# Fitting a nanobody to the strands and helices of a PqqD family protein

How could a binder cover exposed hydrophobic side chains while satisfying the backbone groups and charges among them? That was the problem posed by this site on a PqqD family protein from Candidatus Methanodesulfokores washburnensis. All structures and binding effects here came from computer modelling, not from measurement.

The target sequence was: MMRVKPKLREDHMQDALYIFDEETGYIFELNSTAALIWDMIKEGLSEEEIFKKLREIFGEDDSKIMSDLDNFIRKLLEYHLITKE

The starting nanobody was: QVQLVESGGGLVQAGDSLRVSCAGSGFTGRVLRMGWFRQAPGKEREFVASILITGMIIYADSVRGRFTISRDNAESMMYLQMNSLKPEDTAVYYCAAQVSTGGRDLLGGGEIYWGQGTQVTVSS

Predicted starting complex, target first:
């Protein structure tokens, strides 16, 4: 189960979501697709559930969707923006 | 080359005010945020205050209500007004900027640049 780090601040400008980590003082820029995935993580969806929703939205190559999702989650973990149990 | 130069540090008494400044130059992309960090002896560097690309201003809880961050974009200057200083505020204060390099990934943090730091010492 993925959980977002506490004490993150979010703000929107144009088509991007900005996440500011008050603990580290770092900011991250998420494009519209990443923002959608971020919202699904915050809602408590599993990686598999997120994949299925992305398939419905994009209707594209499963391997590309899976690869992009896996890479994004790996980066979120690397930057300590989420935890995974 | 990005350069950040702090000034205005010094020795003051508890309860005093002090203003530190940061001059920035050489930015190679969009500045996602500029802000202040501090590091006391024997402790990890900690966030103090930032101005985000969105215009949002964020303060660490320990300084909220006492410190005010501002910027003058025409002069490429950022300031930190520190009021009601306490001995616990003693630290080296670093100006930091996070600059986007135009990454194409879903998640981009850019590169972070640091000034040399300015010492603020608050005696009791």
């Amino acid at each position: 189960m993925m959980r977002v780090k506490p004490k993150l601040r979010e703000d929107h400008m144009q088509d991007a979501l900005y996440i500011f980590d008050e603990e580290t003082g770092y900011i991250f820029e998420l494009n519209s697709t990443a923002a959608l995935i971020w919202d699904m993580i915050k809602e408590g969806l599993s990686e598999e559930e997120i994949f299925k929703k992305l398939r419905e939205i994009f209707g594209e190559d499963d391997s590309k969707i899976m690869s992009d999702l896996d890479n994004f989650i790996r980066k979120l973990l690397e930057y300590h923006l989420i935890t995974k149990e | 080359q990005v350069q950040l130069v702090e000034s205005g540090g010094g020795l003051v008494q508890a309860g005093d005010s002090l203003r530190v400044s940061c001059a920035g130059s050489g930015f190679t992309g969009r500045v996602l945020r500029m802000g202040w960090f501090r590091q006391a002896p024997g402790k990890e560097r900690e966030f103090v205050a930032s101005i985000l690309i969105t215009g949002m201003i964020i303060y660490a809880d320990s300084v909220r209500g006492r410190f005010t961050i501002s910027r003058d974009n025409a002069e490429s200057m950022m300031y930190l007004q520190m009021n009601s200083l306490k001995p616990e505020d003693t630290a080296v204060y670093y100006c930091a900027a996070q600059v986007s390099t135009g990454g194409r990934d879903l998640l981009g943090g850019g590169e972070i640049y640091w000034g040399q730091g300015t010492q603020v010492t608050v005696s009791s």

The nanobody's first two binding loops, CDR1 and CDR2, joined its framework in covering the target's strands around Phe20 and Ile27. The third loop, CDR3, ran along target Glu29 toward the helices. Each mutant was made from, and compared with, the best design so far, called the working design.

## 1. Glycine 109 to asparagine

We began in CDR3, where Gly109 only grazed target Ile27 and Phe28. Asparagine was expected to leave affinity about the same, and was not kept. It lay against target Phe28 and Tyr79, but binder Leu106 lost a backbone hydrogen bond to target Asn31, perhaps cancelling any gain.

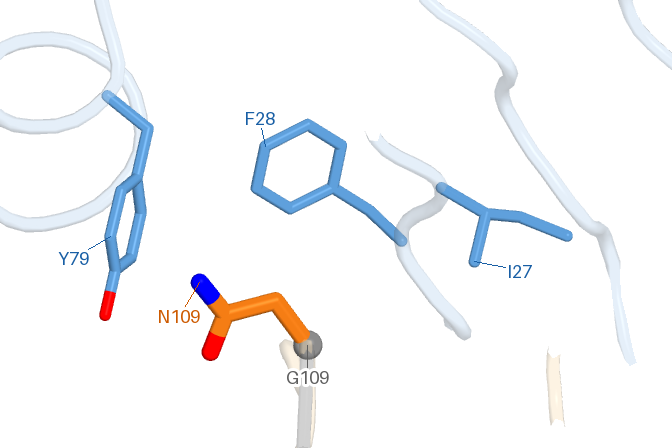
Glycine 109 to asparagine beside target Ile27, Phe28 and Tyr79, with the old residue gray, the new one orange and the target blue. Dashes in these pictures mark polar contacts in a single prediction; a bond that most other predictions lack is treated as absent in the text.

## 2. Isoleucine 58 to serine

In CDR2, Ile58 rested on target Arg9, Phe20 and Glu22. With serine, predicted affinity hardly moved, so isoleucine stayed. Serine hydrogen-bonded to the same arginine and glutamate, suggesting an even trade of hydrophobic surface for polar contacts.

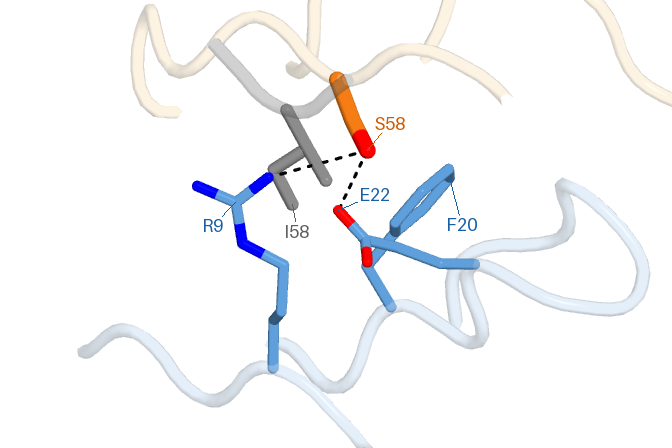
Isoleucine 58 to serine, with target Arg9, Phe20 and Glu22.

## 3. Leucine 52 to phenylalanine

Leu52, also in CDR2, bridged target Phe20 and Ile27. Phenylalanine was expected to reduce affinity sharply, and was discarded. The ring added contact with target Gly25, but binder Phe47 and Ser50 both lost target Phe20. The extra bulk probably crowded its neighbours.

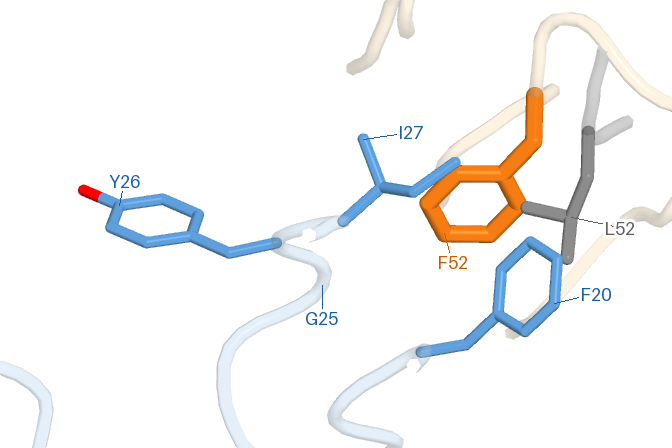
Leucine 52 to phenylalanine, with target Phe20, Gly25, Tyr26 and Ile27.

## 4. Arginine 30 to serine

Over in CDR1, Arg30 formed a salt bridge with target Glu29. This mutation was expected to reduce affinity, so arginine remained. Serine found no lasting partner, although one substitution could not establish that the missing charge was the cause.

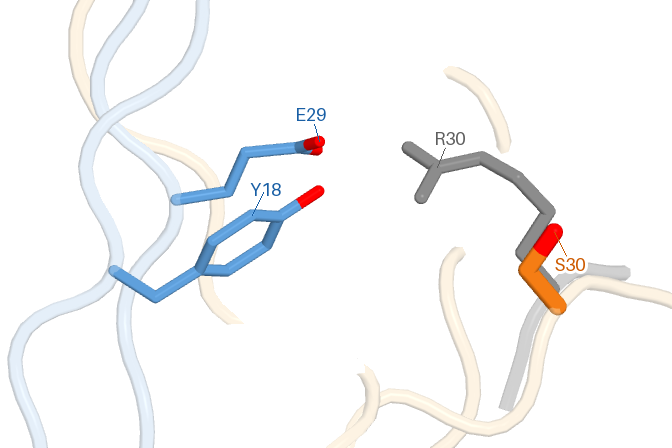
Arginine 30 to serine, with target Tyr18 and Glu29.

## 5. Leucine 107 to isoleucine

Leu107 of CDR3 sat between strand and helix, among target Phe28, Leu30, Phe72, Lys75 and Tyr79. Isoleucine was expected to enhance affinity, and entered the working design. Its partners were identical, so contacts alone did not explain the gain. Branching nearer the backbone may have suited this largely hydrophobic pocket.

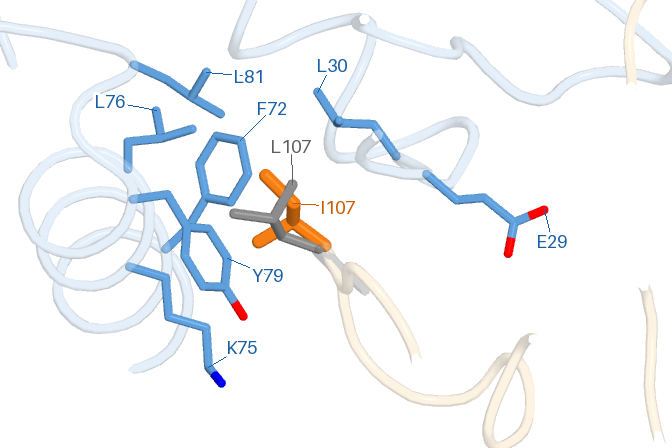
Leucine 107 to isoleucine, with target residues including Leu30, Phe72, Lys75 and Tyr79.

## 6. Arginine 33 to serine and isoleucine 112 to glutamine

Arg33 in CDR1 touched target Ile27 and hydrogen-bonded to the backbone of target Gly25, while Ile112 in CDR3 leaned on target Tyr26. Together, the mutations were expected to enhance affinity, and both were carried forward.

Ser33 kept only the Ile27 contact, and Gln112 just brushed Tyr26. Thinner contacts offered no obvious explanation, and this mutant alone could not assign the credit.

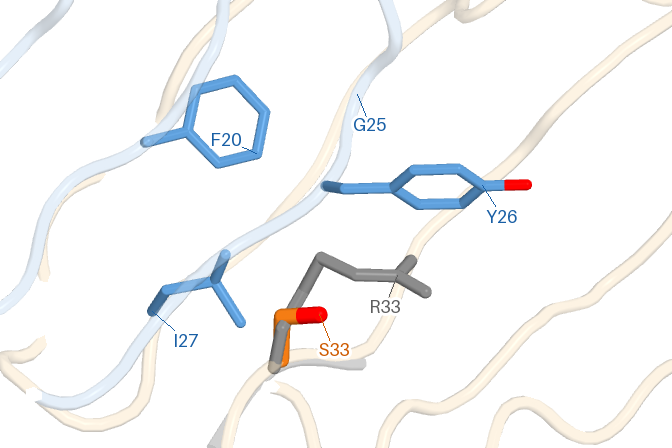
Arginine 33 to serine, with target Phe20, Gly25, Tyr26 and Ile27.

## 7. Glutamine 98 to glutamate and leucine 106 to glycine

Within CDR3, Gln98 touched target Tyr26 and Ile27, hydrogen-bonding to the latter's backbone. Binder Leu106 shared a backbone hydrogen bond with target Asn31 and covered target Thr33, Ala34 and Phe72. The pair was expected to reduce affinity greatly, and was dropped.

The nanobody adopted a different pose, with Glu98 forming salt bridges to target Arg74 and Lys75, and Gly106 skimming target Asp70. Added charge and a looser loop may together have undermined the original arrangement.

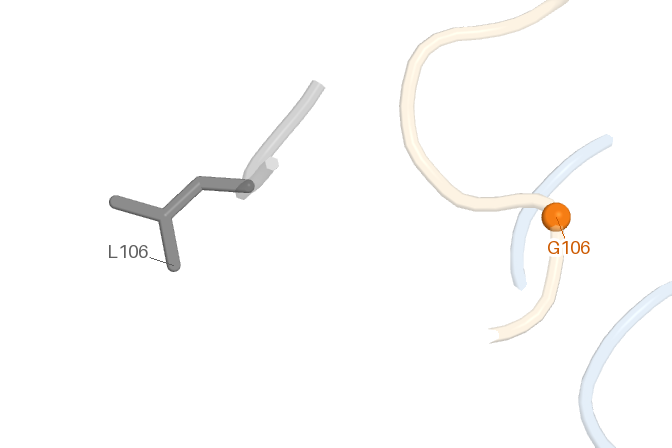
Leucine 106 to glycine, with the earlier binder superimposed on the mutant's pose.

## 8. Isoleucine 53 to leucine

Back in CDR2, Ile53 lay against target Met13 and Tyr18. Leucine was expected to reduce affinity, and was set aside. It kept both partners, and binder Thr54 even gained contact with Met13. The contacts left the loss unexplained, though side-chain shape may have mattered.

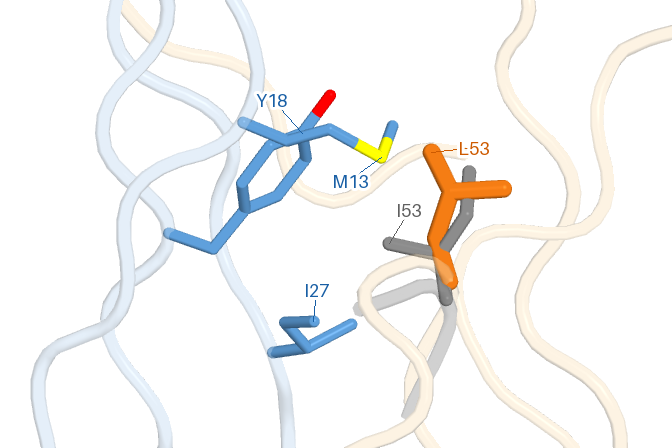
Isoleucine 53 to leucine, with target Met13, Tyr18 and Ile27.

## 9. Serine 50 to tyrosine and isoleucine 58 to serine

Both CDR2 residues touched target Phe20, and Ile58 also met target Arg9 and Glu22. This combination was expected to reduce affinity markedly, so neither mutation was kept.

Tyr50 hydrogen-bonded to the backbone of target Gly25, and Ser58 to target Arg9 and Glu22. However, binder Ser33 lost target Ile27, and binder Phe47 lost target Gly25. Since Ser58 alone had been tolerated earlier, crowding by tyrosine seemed the likelier cause.

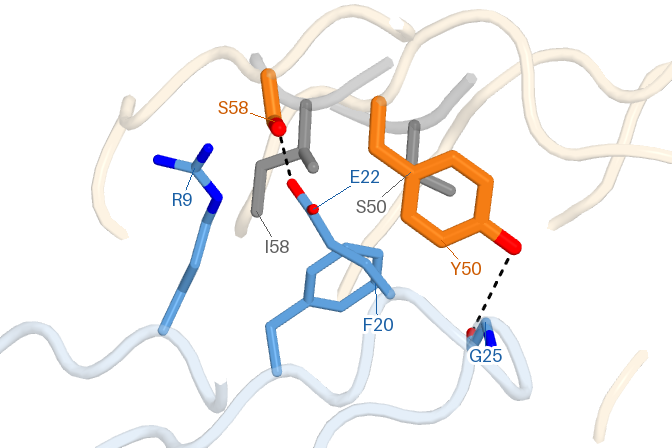
Serine 50 to tyrosine and isoleucine 58 to serine, with target Arg9, Phe20, Glu22 and Gly25.

## 10. Leucine 52 to tryptophan and methionine 56 to tryptophan

In the same loop, Leu52 covered target Phe20 and Ile27, and Met56 touched target Asp11. The two tryptophans were expected to reduce affinity severely, and were rejected. The nanobody could not be placed reliably, leaving new contacts unknown. Excess bulk would fit the earlier phenylalanine result at 52, but position 56 could also have contributed.

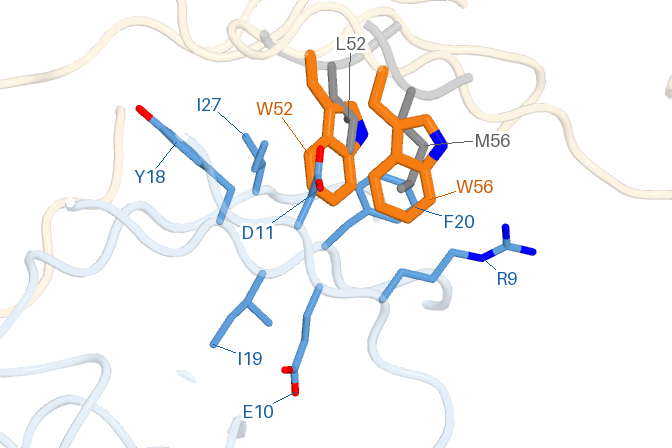
Leucine 52 and methionine 56 to tryptophan, with target residues including Asp11, Tyr18, Phe20 and Ile27.

## 11. Glycine 109 to valine

Gly109 in CDR3 made only glancing contact with target Ile27, Phe28 and Tyr79. Valine was expected to enhance affinity, and joined the working design.

It settled against target Tyr26, Phe28 and Tyr79, while binder Gln98 moved its hydrogen bond along the target backbone from Ile27 to Gly25. A compact hydrocarbon probably suited these aromatic rings better than asparagine's polar amide had.

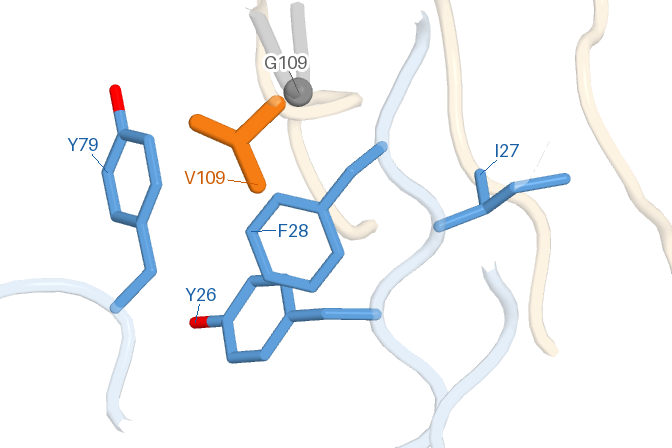
Glycine 109 to valine, with target Tyr26, Ile27, Phe28 and Tyr79.

## 12. Glutamine 98 to glutamate

Gln98 of CDR3 now touched target Gly25 and Ile27, hydrogen-bonding to the glycine's backbone. Glutamate left expected affinity essentially unchanged, and was not adopted. It preserved the packing without the hydrogen bond, suggesting that this bond contributed little.

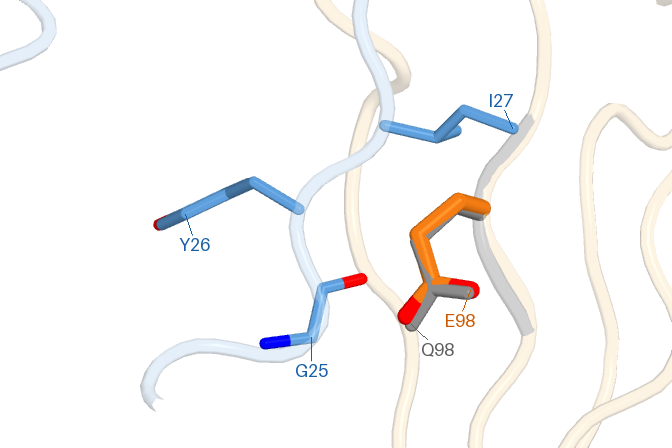
Glutamine 98 to glutamate, with target Gly25, Tyr26 and Ile27.

## 13. Leucine 32 to valine and valine 109 to isoleucine

Leu32 in CDR1 rested on target Ile27, and Val109 in CDR3 on target Tyr26, Phe28 and Tyr79. The double mutation was expected to reduce affinity substantially, and was discarded.

Both positions kept their partners, but binder Ser33 lost target Ile27, and binder Gln98 returned its hydrogen bond to that residue's backbone. A close fit may have been disturbed, though neither mutation could be singled out.

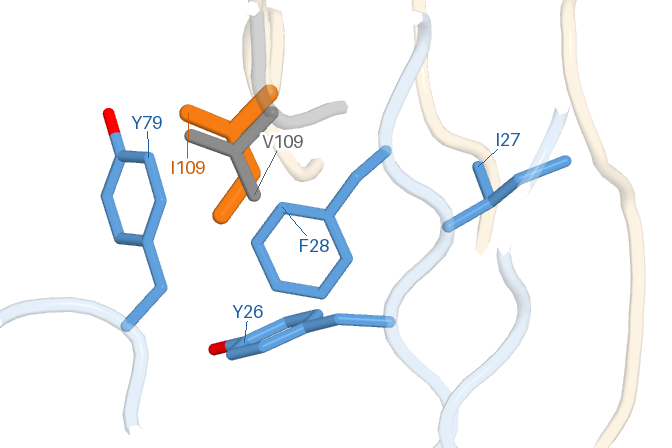
Valine 109 to isoleucine, with target Tyr26, Ile27, Phe28 and Tyr79.

## 14. Arginine 30 to threonine

Arg30 in CDR1 still paired with target Glu29. Threonine made no appreciable difference to predicted affinity, and the working design stood. Like serine, it had no stable target contact, so the salt bridge appeared dispensable here. The contrast with serine might have reflected threonine's shape or the intervening mutations.

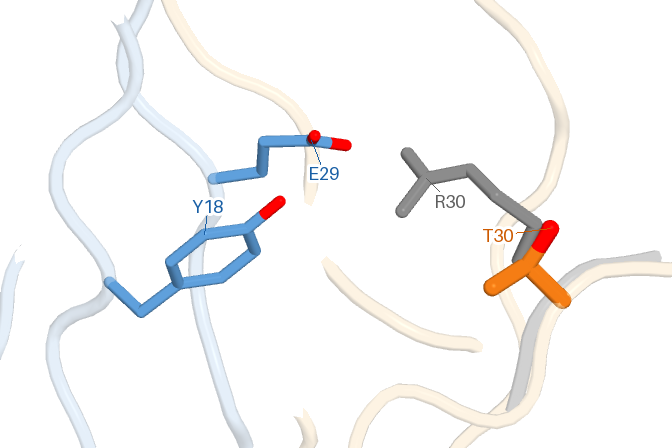
Arginine 30 to threonine, with target Tyr18 and Glu29.

## 15. Serine 33 to arginine

Ser33 in CDR1 touched target Ile27. Restoring arginine was expected to reduce affinity, so serine stayed.

Arginine regained its hydrogen bond to target Gly25, but binder Gln98 switched from Gly25 to Ile27, and binder Gly110 lost a backbone hydrogen bond with target Ile27. This reversal supported a benefit from serine itself, perhaps because it left room for CDR3 along the strand.

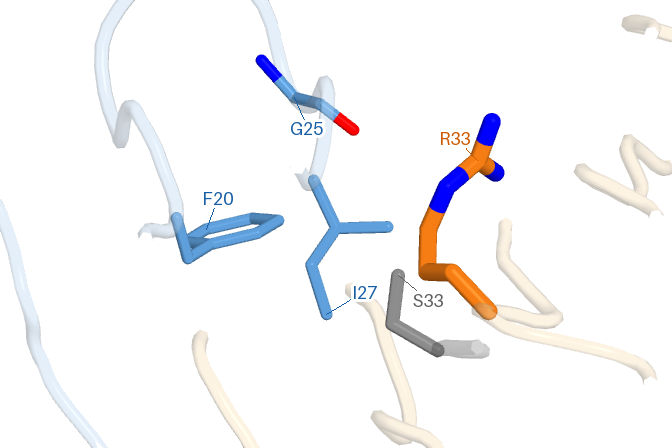
Serine 33 to arginine, with target Phe20, Gly25 and Ile27.

## 16. Leucine 106 to glycine

Leu106 in CDR3 covered target Thr33, Ala34 and Phe72, with its backbone bonded to target Asn31. Affinity was expected to hold steady with glycine, which was not kept. Only the backbone bond survived, suggesting that the side chain mattered little. Both mutations from mutant 7 were thus tolerated separately, though in a design that now carried Val109.

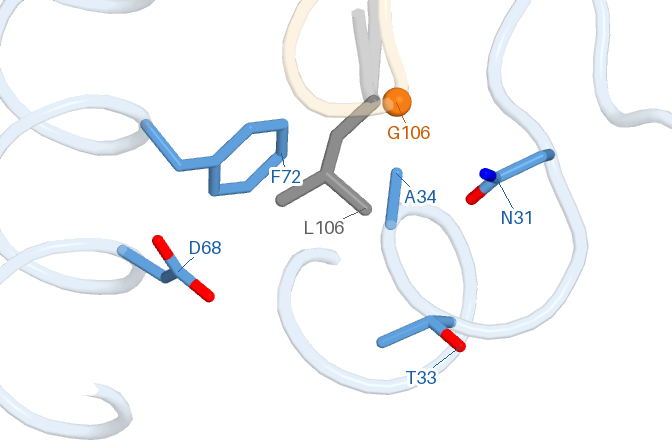
Leucine 106 to glycine, with target Asn31, Thr33, Ala34, Asp68 and Phe72.

## 17. Leucine 106 to lysine

The same leucine, with the same partners, next became lysine. Predicted affinity was again about level, and leucine remained. Lysine kept the backbone bond and added a salt bridge with target Asp68, whose benefit may have been offset by the cost of shedding water.

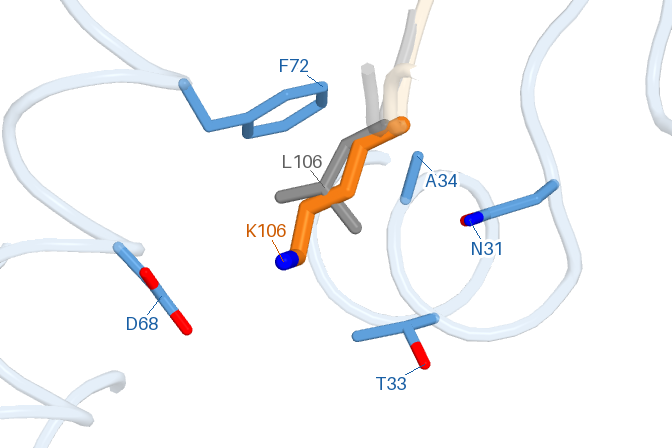
Leucine 106 to lysine, with target Asn31, Thr33, Ala34, Asp68 and Phe72.

## 18. Isoleucine 53 to tyrosine and glycine 108 to tryptophan

Ile53 in CDR2 touched target Met13 and Tyr18, while Gly108 in CDR3 shared a backbone hydrogen bond with target Glu29. These mutations were expected to reduce affinity steeply, and were dropped.

Trp108 kept that bond and lay against Glu29, but Tyr53 lost target Met13, and binder Ser33 and Leu52 both lost target Ile27. Either ring, or both, may have pushed the loops out of place.

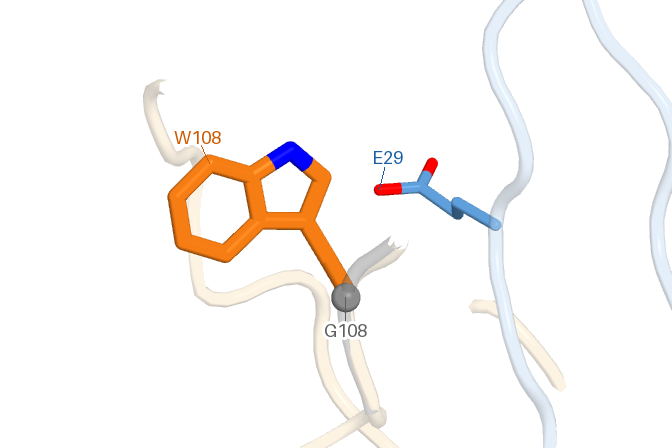
Glycine 108 to tryptophan, with target Glu29.

## What the target asked of a binder

The best design combined leucine 107 to isoleucine, arginine 33 to serine, isoleucine 112 to glutamine and glycine 109 to valine. Together they were expected to enhance affinity greatly over the start, and the interface was modelled with confidence.

Its sequence was: QVQLVESGGGLVQAGDSLRVSCAGSGFTGRVLSMGWFRQAPGKEREFVASILITGMIIYADSVRGRFTISRDNAESMMYLQMNSLKPEDTAVYYCAAQVSTGGRDLIGVGEQYWGQGTQVTVSS

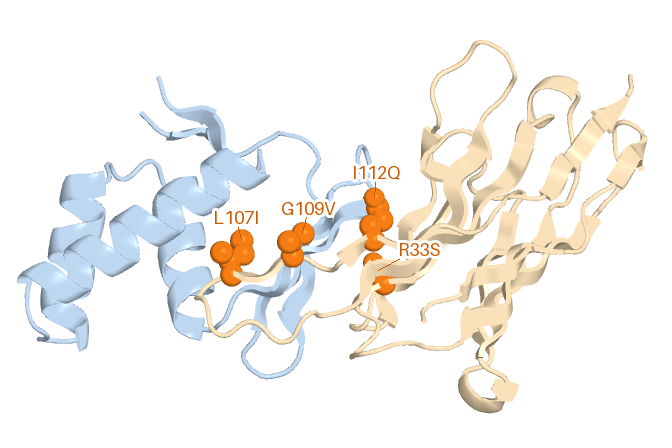
The final complex, with the target pale blue, the binder pale orange and the mutated side chains as orange spheres.

The predictions favored compact, branched hydrophobic residues in CDR3: isoleucine at 107 between the target's strand and helix, and valine at 109 against its aromatic rings. Around them, binder positions 106, 108 and 110 paired backbone to backbone with target Asn31, Glu29 and Ile27, while binder Gln112 hydrogen-bonded to the backbone of target Thr24.

Over the strands, they favored keeping binder Leu32, Leu52 and Ile53, with small serines at 33 and 50. Positions 58, 98 and 106 tolerated the single mutations tried, and position 30 accepted threonine, although serine had fared worse.

The predictions argued against arginine at 33, against changing 98 and 106 together, and above all against added aromatic bulk, as in every mutant with a new ring at 50, 52, 53, 56 or 108. On this target, they rewarded close fit more consistently than extra side-chain hydrogen bonds or salt bridges.